The target is acetyltransferase Pat from Roseovarius, possibly a single domain of it, and the binder is a nanobody.

Target sequence: MRPDRSAIFGKNKTGPLPIAEKSARMRKQRQVDATSLMAFFSELSEQTLFSRFMIALPTVPPSIFERLCDVDGNRHVGIVALDSNGNLIAEARYIRDQDSETSAEFALSIAEGWRGIGLATSMMKEIETEAQKNGIETLWADVLAENASMLALARKLGYQISRNPHDPCCKLLRKRLSSVQEMKEAA

Starting binder sequence: QVQLVESGGGLVQAGGSLRLSCAASGFTSRVWRMEWYRQAPGKEREGVASILRDGHGTRYADSVKGRFTISRDNAKNTVYLQMNSLKPEDTAVYYCNVELKLGIYVLGDYWGQGTQVTVSA

A model of the two together, with the target as the first chain:
Amino acid sequence: MRPDRSAIFGKNKTGPLPIAEKSARMRKQRQVDATSLMAFFSELSEQTLFSRFMIALPTVPPSIFERLCDVDGNRHVGIVALDSNGNLIAEARYIRDQDSETSAEFALSIAEGWRGIGLATSMMKEIETEAQKNGIETLWADVLAENASMLALARKLGYQISRNPHDPCCKLLRKRLSSVQEMKEAA
Amino acid sequence: QVQLVESGGGLVQAGGSLRLSCAASGFTSRVWRMEWYRQAPGKEREGVASILRDGHGTRYADSVKGRFTISRDNAKNTVYLQMNSLKPEDTAVYYCNVELKLGIYVLGDYWGQGTQVTVSA
């Protein structure tokens, strides 16, 4: 009797086993994640920070950090990913627009050593699910035109990509989400 | 230091037009929201028009819809208010307000010192 390959490695049903046992667990961000988020952002490269914040920053300012931690489960929802030691290695979030109850901006950061394993896709799908639950109909982002990895992710996830007519260095990503009621009817 | 330079105010007869400008400088963050407010003597300051950096989300006070148009030039960090079909009740000091943003986070806002618009009958 041959041992069950899936029981030994867990994820080989869809392809080769992952190289190295890099695994990440996702959960909703909590307000108490402040110290872990500070550590995560302190370890990001300047290029990653620039892509995330769209301006040259050596470190994340304290005032931004307070806003990062101000999650409420409705207007501001964060998803964090953790390695096996409990260190934060990725974050994704949305913040509901000030002028619209049905539109929200999203953002995503992944530590450089954790890219290329499908984590970005998984985190964004969770953000979209949370947004749908909270009545958001449109997710959007304003990204650097040179941010090829974010643009590729956006195409994979079905975002429309357009030139920002007021900011030529940037692309506008936009996706209309199905409502929870529409999702139930389609199932 | 953040600086807002407003211009384009003046005296005009009813039915005329003016174009206000407000140029913002002195910041390292992106200018996200640019707005025009006005305050007539003895009245509260009221919002007139608003525009976001990506050009969507323009909003107007009901009293100016169809007569005023807000626009912006992000390369110059300048917001404009084209005011047509002016009425005496449009007489006020017009203020520019700009809101700075870092990533998805709004940092705060800044006010200009105002420019007078006077519409004579």

Every statement about binding here was inferred from computed structures; nothing was measured. Residues are numbered sequentially along each chain.

## Design 1: L102Y

Leu102 sat in the binder's CDR3 loop, packed against the target's Phe53, Ile55, Leu57, Pro61 and Ile64. The substitution kept a ring-sized hydrophobic surface but added a polar hydroxyl.

L102Y, binder against the target: by prediction, a large regression from the best design so far. The starting binder was kept. The model gave no dependable placement for Tyr102, so its contacts could not be read. One possible reason is that the bulkier side chain did not fit this greasy patch as the loop then stood.

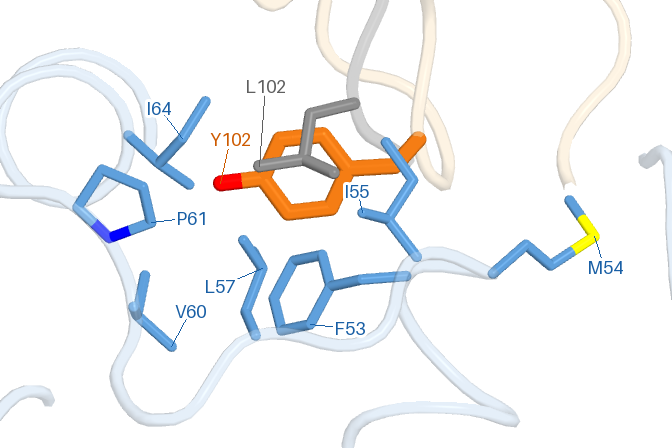
L102Y in close-up, with the old side chain in gray, the new one in orange and the target's Phe53, Ile55, Leu57, Pro61 and Ile64 among the residues in blue. These views use one predicted model apiece and draw its polar contacts as dashes; some don't hold up in repeat predictions, and the text doesn't count them.

## Design 2: G103I and I104L

Two neighboring CDR3 residues changed together. Gly103 had no side chain, and its backbone hydrogen-bonded to the backbone of the target's Phe53. Ile104 nestled against the target's Ile95, Glu105, Phe106 and Ala107.

The predicted effect of the pair on binding was strongly unfavorable, and neither substitution was carried forward. No trustworthy pose emerged. Added bulk at Gly103 may have disturbed the close backbone pairing, but the two substitutions were not separated, so neither can be blamed alone.

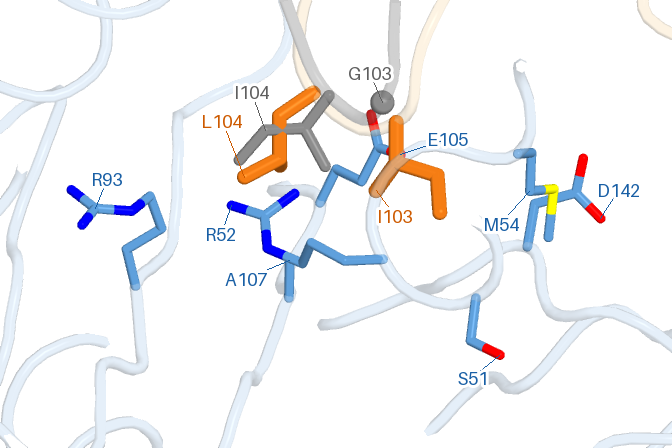
G103I and I104L in close-up, with the target's Arg93, Glu105 and Ala107 among the residues drawn.

## Design 3: L52R and L102Y

L102Y returned, this time with a partner. Leu52, in CDR2, had no steady contact with the target, while Leu102 still packed on the hydrophobic patch around Phe53 and Ile64. L52R introduced a positive charge.

The variant carrying both was predicted to be a stronger binder than the best design so far, and both substitutions were kept. Arg52 formed salt bridges with the target's Asp97 and Asp99, though it also lay near the like-charged Arg174. Tyr102 now packed on Phe53, Ile55, Pro61 and Ile64. The new charge pairing probably helped, but L52R was never tried alone, so the gain belongs to the pair.

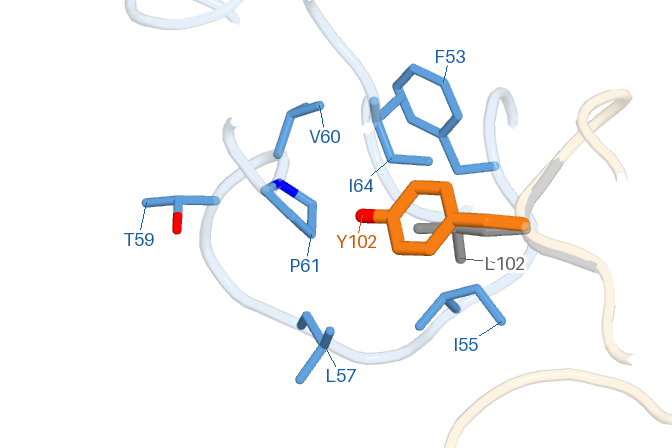
L102Y in close-up in the design that also carried L52R, with the target's Phe53, Ile55, Pro61 and Ile64 among the residues drawn.

## Design 4: R52Y

Arg52 was now the CDR2 residue bridging to the target's Asp97 and Asp99. Tyrosine could offer an aromatic ring and a hydroxyl there, but no positive charge.

R52Y yielded a binder that, compared to the best design so far, was predicted to grip the target far less firmly. Arg52 stayed. The position of Tyr52 could not be modelled with confidence. The likely reason is the lost charge: a neutral side chain cannot form a salt bridge with the two aspartates.

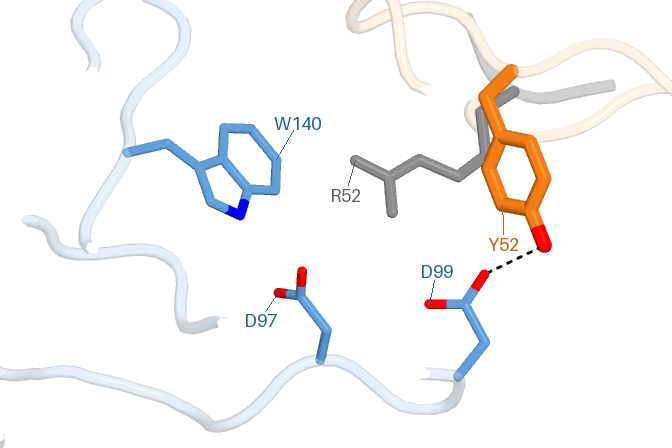
R52Y in close-up, with the target's Asp97, Asp99 and Trp140.

## Design 5: G103N and L107P

Gly103 still paired backbone to backbone with the target's Phe53. Leu107, near the end of CDR3, made only light contact with the target's Ile64 and Arg67. The substitutions put a polar side chain at the first position and a rigid proline at the second.

Seemingly, the variant's predicted affinity for the target was much lower than that of the best design so far, and both substitutions were dropped. The modelled interface was too uncertain to interpret. Proline's restricted backbone could have upset the loop, as could a side chain at 103; the pair does not show which mattered.

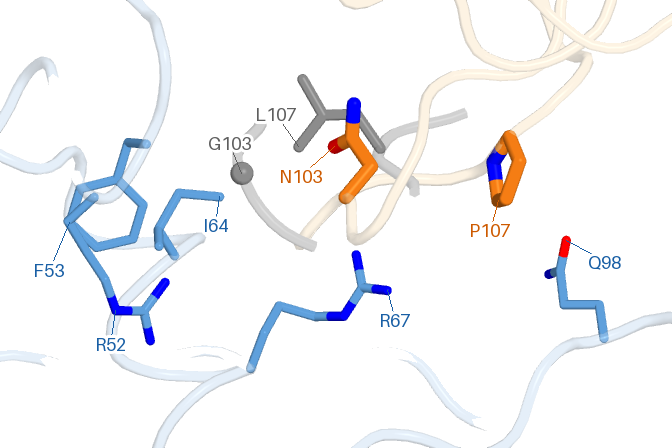
G103N and L107P laid onto the earlier design's pose, with the target's Phe53, Ile64 and Arg67 among the residues drawn.

## Design 6: Y105I

Tyr105, in the middle of CDR3, packed on the target's Ile64, Arg67, Leu68, His76 and Ile95. Isoleucine was smaller and wholly nonpolar.

This was the binder carrying Y105I, which was predicted to outperform the best design so far in binding the target. The substitution was kept. Ile105 held on to Ile64, Arg67 and Leu68 but gave up His76 and Ile95. Elsewhere, Ile104 gained contact with the target's Phe106, while Arg52 lost its bridge to Asp97. A compact aliphatic side chain may simply have suited the Ile64 and Leu68 surface better, although the contacts alone do not fully explain the gain.

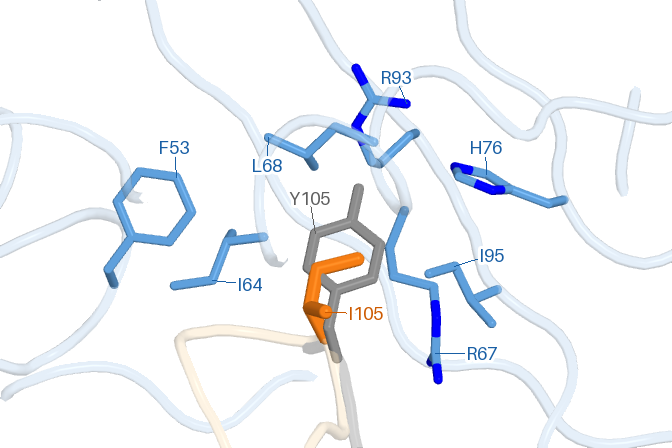
Y105I in close-up, with the target's Ile64, Arg67, Leu68, His76 and Ile95 among the residues drawn.

## Design 7: R53S

Arg53, in CDR2, formed a salt bridge with the target's Asp167, and its backbone hydrogen-bonded to His166. Serine was small and uncharged.

R53S, binder against the target: by prediction, about no change from the best design so far. Arg53 was retained. Ser53 only grazed the target's Asn164 and His166. Meanwhile Arg52 recovered its bridge to Asp97, and the binder's Asp54 packed on Leu172. These shifts may have offset the lost charge pair, though that remains a guess.

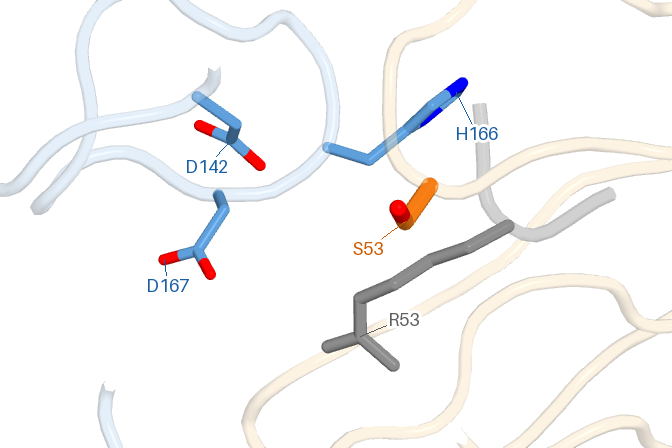
R53S in close-up, with the target's Asp142, His166 and Asp167.

## Design 8: I104Y

Ile104 lay in CDR3 against the target's Arg93, Ile95, Glu105, Phe106 and Ala107. Tyrosine tested whether a larger aromatic side chain could take its place.

The predicted effect of I104Y on binding was strongly unfavorable, so Ile104 remained. No reliable arrangement was found for Tyr104. Size is the likeliest objection: the space that held isoleucine may not have had room for a phenol ring.

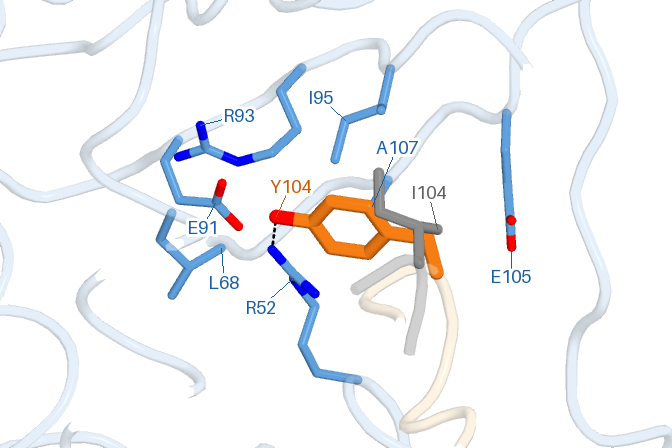
I104Y in close-up, with the target's Arg93, Ile95, Glu105 and Ala107 among the residues drawn.

## Design 9: I104K

The same isoleucine, with the same neighbors, was next replaced by a long, positively charged side chain. The target's Glu105 was a possible partner, and its Arg93 a possible source of repulsion.

The I104K variant of this binder was predicted to be a much weaker binder than the best design so far, and it was set aside. Its contacts could not be assigned. Placing a charge among largely nonpolar neighbors was probably costly, whatever Glu105 might have offered.

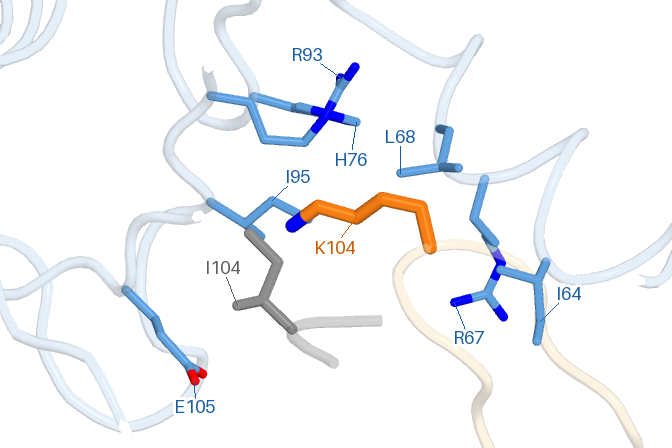
I104K laid onto the earlier design's pose, with the target's Arg93, Ile95 and Glu105 among the residues drawn.

## Design 10: G103L and I104E

Here Gly103, paired through its backbone with the target's Phe53, became leucine, while Ile104, still in its mostly hydrophobic setting, became negatively charged glutamate.

G103L with I104E yielded a binder that, compared to the best design so far, was predicted to grip the target far less firmly. Neither was carried forward, and the model left the new side chains unresolved. Glu104 would have brought a negative charge near the target's own Glu105, a plausible penalty, but G103L may have contributed too.

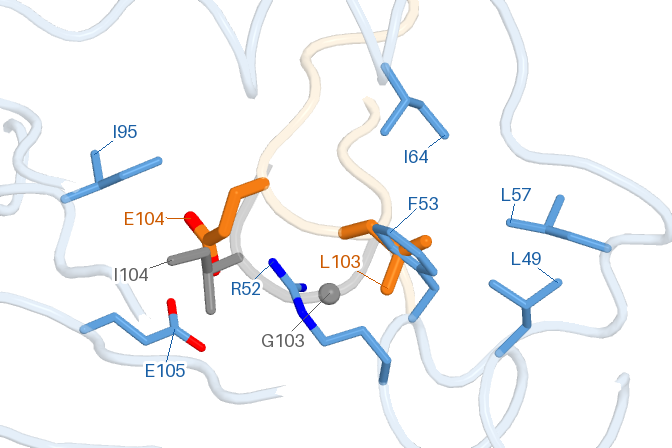
G103L and I104E laid onto the earlier design's pose, with the target's Phe53, Ile95 and Glu105 among the residues drawn.

## Design 11: S29A and I51T

Both changes were small. Ser29, in CDR1, lightly touched the target's Ile55. Ile51, in CDR2, had no steady contact with the target.

Seemingly, the variant's predicted affinity for the target was higher than that of the best design so far, and both substitutions were kept. Ala29 still lightly touched Ile55, and Thr51 came just within reach of His166. Nearby, the binder's Thr28 gained packing on Leu57, though Arg53 and Asp54 lost backbone hydrogen bonds to His166. Removing a hydroxyl beside Ile55 may have helped, but the direct contacts changed little and the two effects cannot be separated.

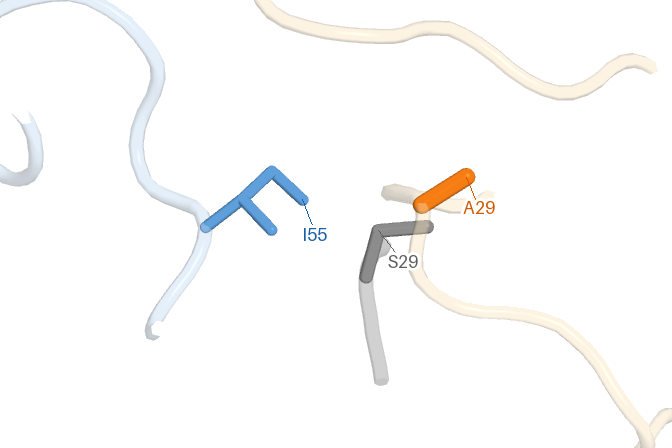
S29A in close-up, with the target's Ile55.

## Design 12: L107F

Leu107 made slight contact with the target's Ile64 and Arg67. Phenylalanine offered a larger, aromatic surface.

This was the binder carrying L107F, which was predicted to outperform the best design so far in binding the target. Phe107 was kept. It packed on Ile64, and the neighboring Ile105 regained its own packing there. The larger nonpolar side chain probably covered this hydrophobic spot more fully than leucine had.

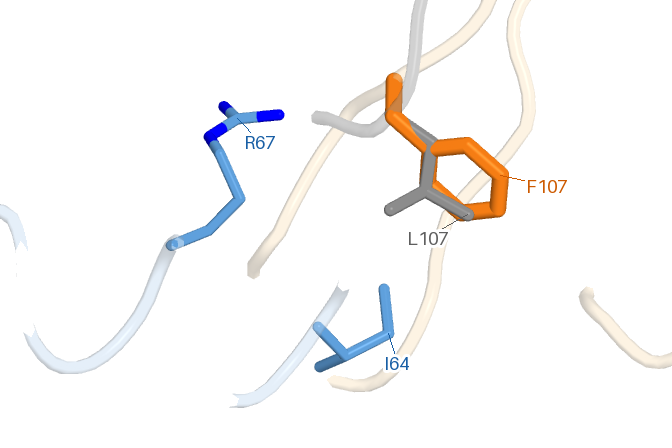
L107F in close-up, with the target's Ile64 and Arg67.

## Design 13: A29P and R53L

Ala29 rested lightly against the target's Ile55, and Arg53 held its salt bridge with Asp167. The substitutions introduced a rigid proline in CDR1 and a neutral, greasy side chain in CDR2.

A29P with R53L, binder against the target: by prediction, a regression from the best design so far. Both were dropped. Pro29 did pack on Ile55, and the binder's Phe27 gained contact with Ile55 and Leu57. Leu53, however, only skimmed Asp142, Asn164, His166 and Asp167. Leucine could not replace the charge pairing with Asp167, a likely cost, though A29P may also have played a part.

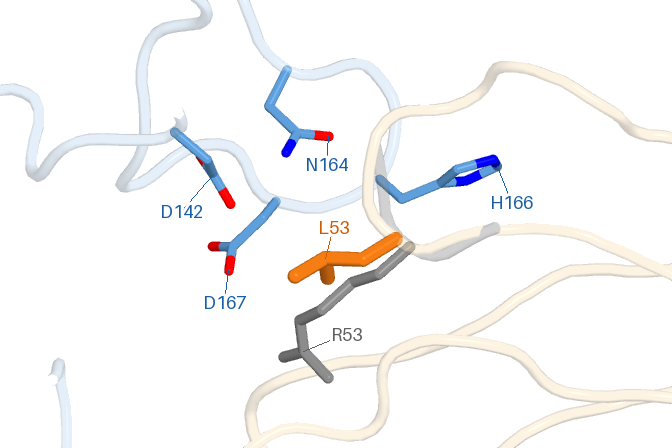
R53L in close-up, with the target's Asp142, Asn164, His166 and Asp167.

## Design 14: R53Y

Arg53 was tested once more, its salt bridge with the target's Asp167 again at stake. Tyrosine could still form hydrogen bonds, but without the positive charge.

The predicted effect of R53Y on binding was unfavorable, and Arg53 remained. Tyr53 packed on the target's Asn164 and Asp167 and hydrogen-bonded to Asp167. Yet the binder's Arg30 lost its salt bridge with that aspartate, and Asn74 lost its hydrogen bond to it. The bulky ring may have gained its place at its neighbors' expense.

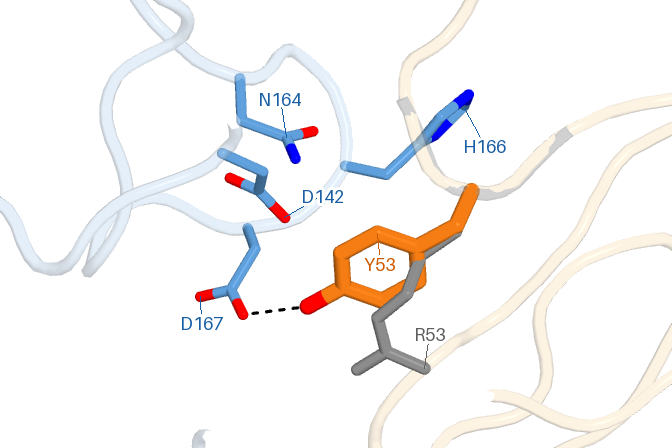
R53Y in close-up, with the target's Asp142, Asn164, His166 and Asp167.

## Design 15: R30S and K101R

Arg30, in CDR1, packed on the target's Met54 and Ile55 and formed salt bridges with Asp142 and Asp167. Lys101, in CDR3, bridged to Glu105. One substitution removed a charge; the other preserved it.

The variant carrying both was predicted to be a much weaker binder than the best design so far, and neither was adopted. Arg101 kept the bridge to Glu105, but Ser30 merely brushed Ile55. Losing Arg30's charge and reach is the more evident explanation, though the pair was not split.

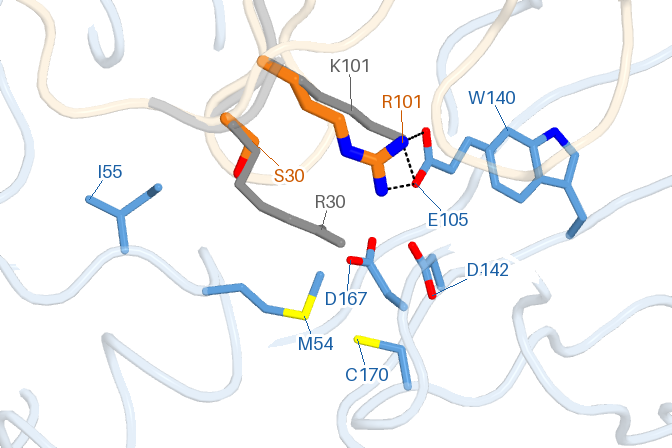
R30S and K101R in close-up, with the target's Met54, Ile55, Glu105, Asp142 and Asp167 among the residues drawn.

## The final binder

The best design overall was the one reached with L107F. It carried S29A, I51T, L52R, L102Y, Y105I and L107F, and was predicted to bind far better than the starting binder.

Final binder sequence: QVQLVESGGGLVQAGGSLRLSCAASGFTARVWRMEWYRQAPGKEREGVASTRRDGHGTRYADSVKGRFTISRDNAKNTVYLQMNSLKPEDTAVYYCNVELKYGIIVFGDYWGQGTQVTVSA

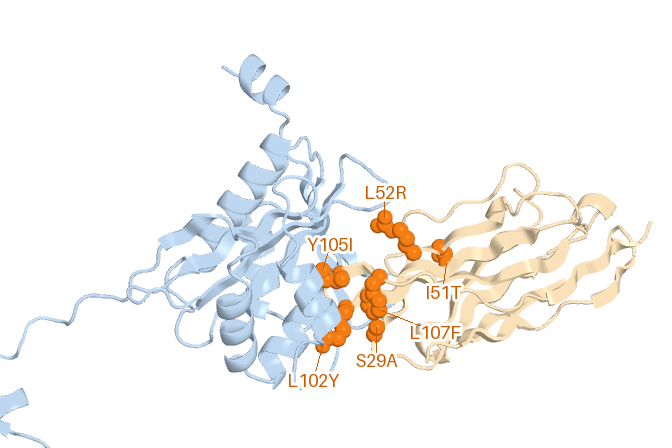
The whole final complex, with the target in pale blue, the binder in pale orange and the side chains that differ from the start as orange spheres.

## What this target wants from a binder

The predictions favored a hydrophobic CDR3 flanked by positive charge. At 104, isoleucine suited the pocket formed by the target's Arg93, Ile95, Glu105, Phe106 and Ala107; tyrosine and lysine each fared much worse alone, and leucine and glutamate failed in pairs. Isoleucine at 105 and phenylalanine at 107 were favored beside Ile64. Tyrosine at 102 succeeded only alongside Arg52, so it should be judged in that setting.

Gly103 was best left alone: every design that replaced it did much worse, though always with a second change. Proline at 107 carried the same doubt.

The target's acidic residues favored arginine at 52, facing Asp97 and Asp99, and probably at 30, facing Asp142 and Asp167. Position 53 was more forgiving: serine matched arginine, tyrosine was worse, and leucine was worse in a pair. Lys101 and Arg33 also made salt bridges, with Glu105 and Asp99, but Lys101 was tested only in combination and Arg33 not at all.

Above all, the predictions advised against putting charge or extra bulk at 104, and against giving up the positive charge at 52.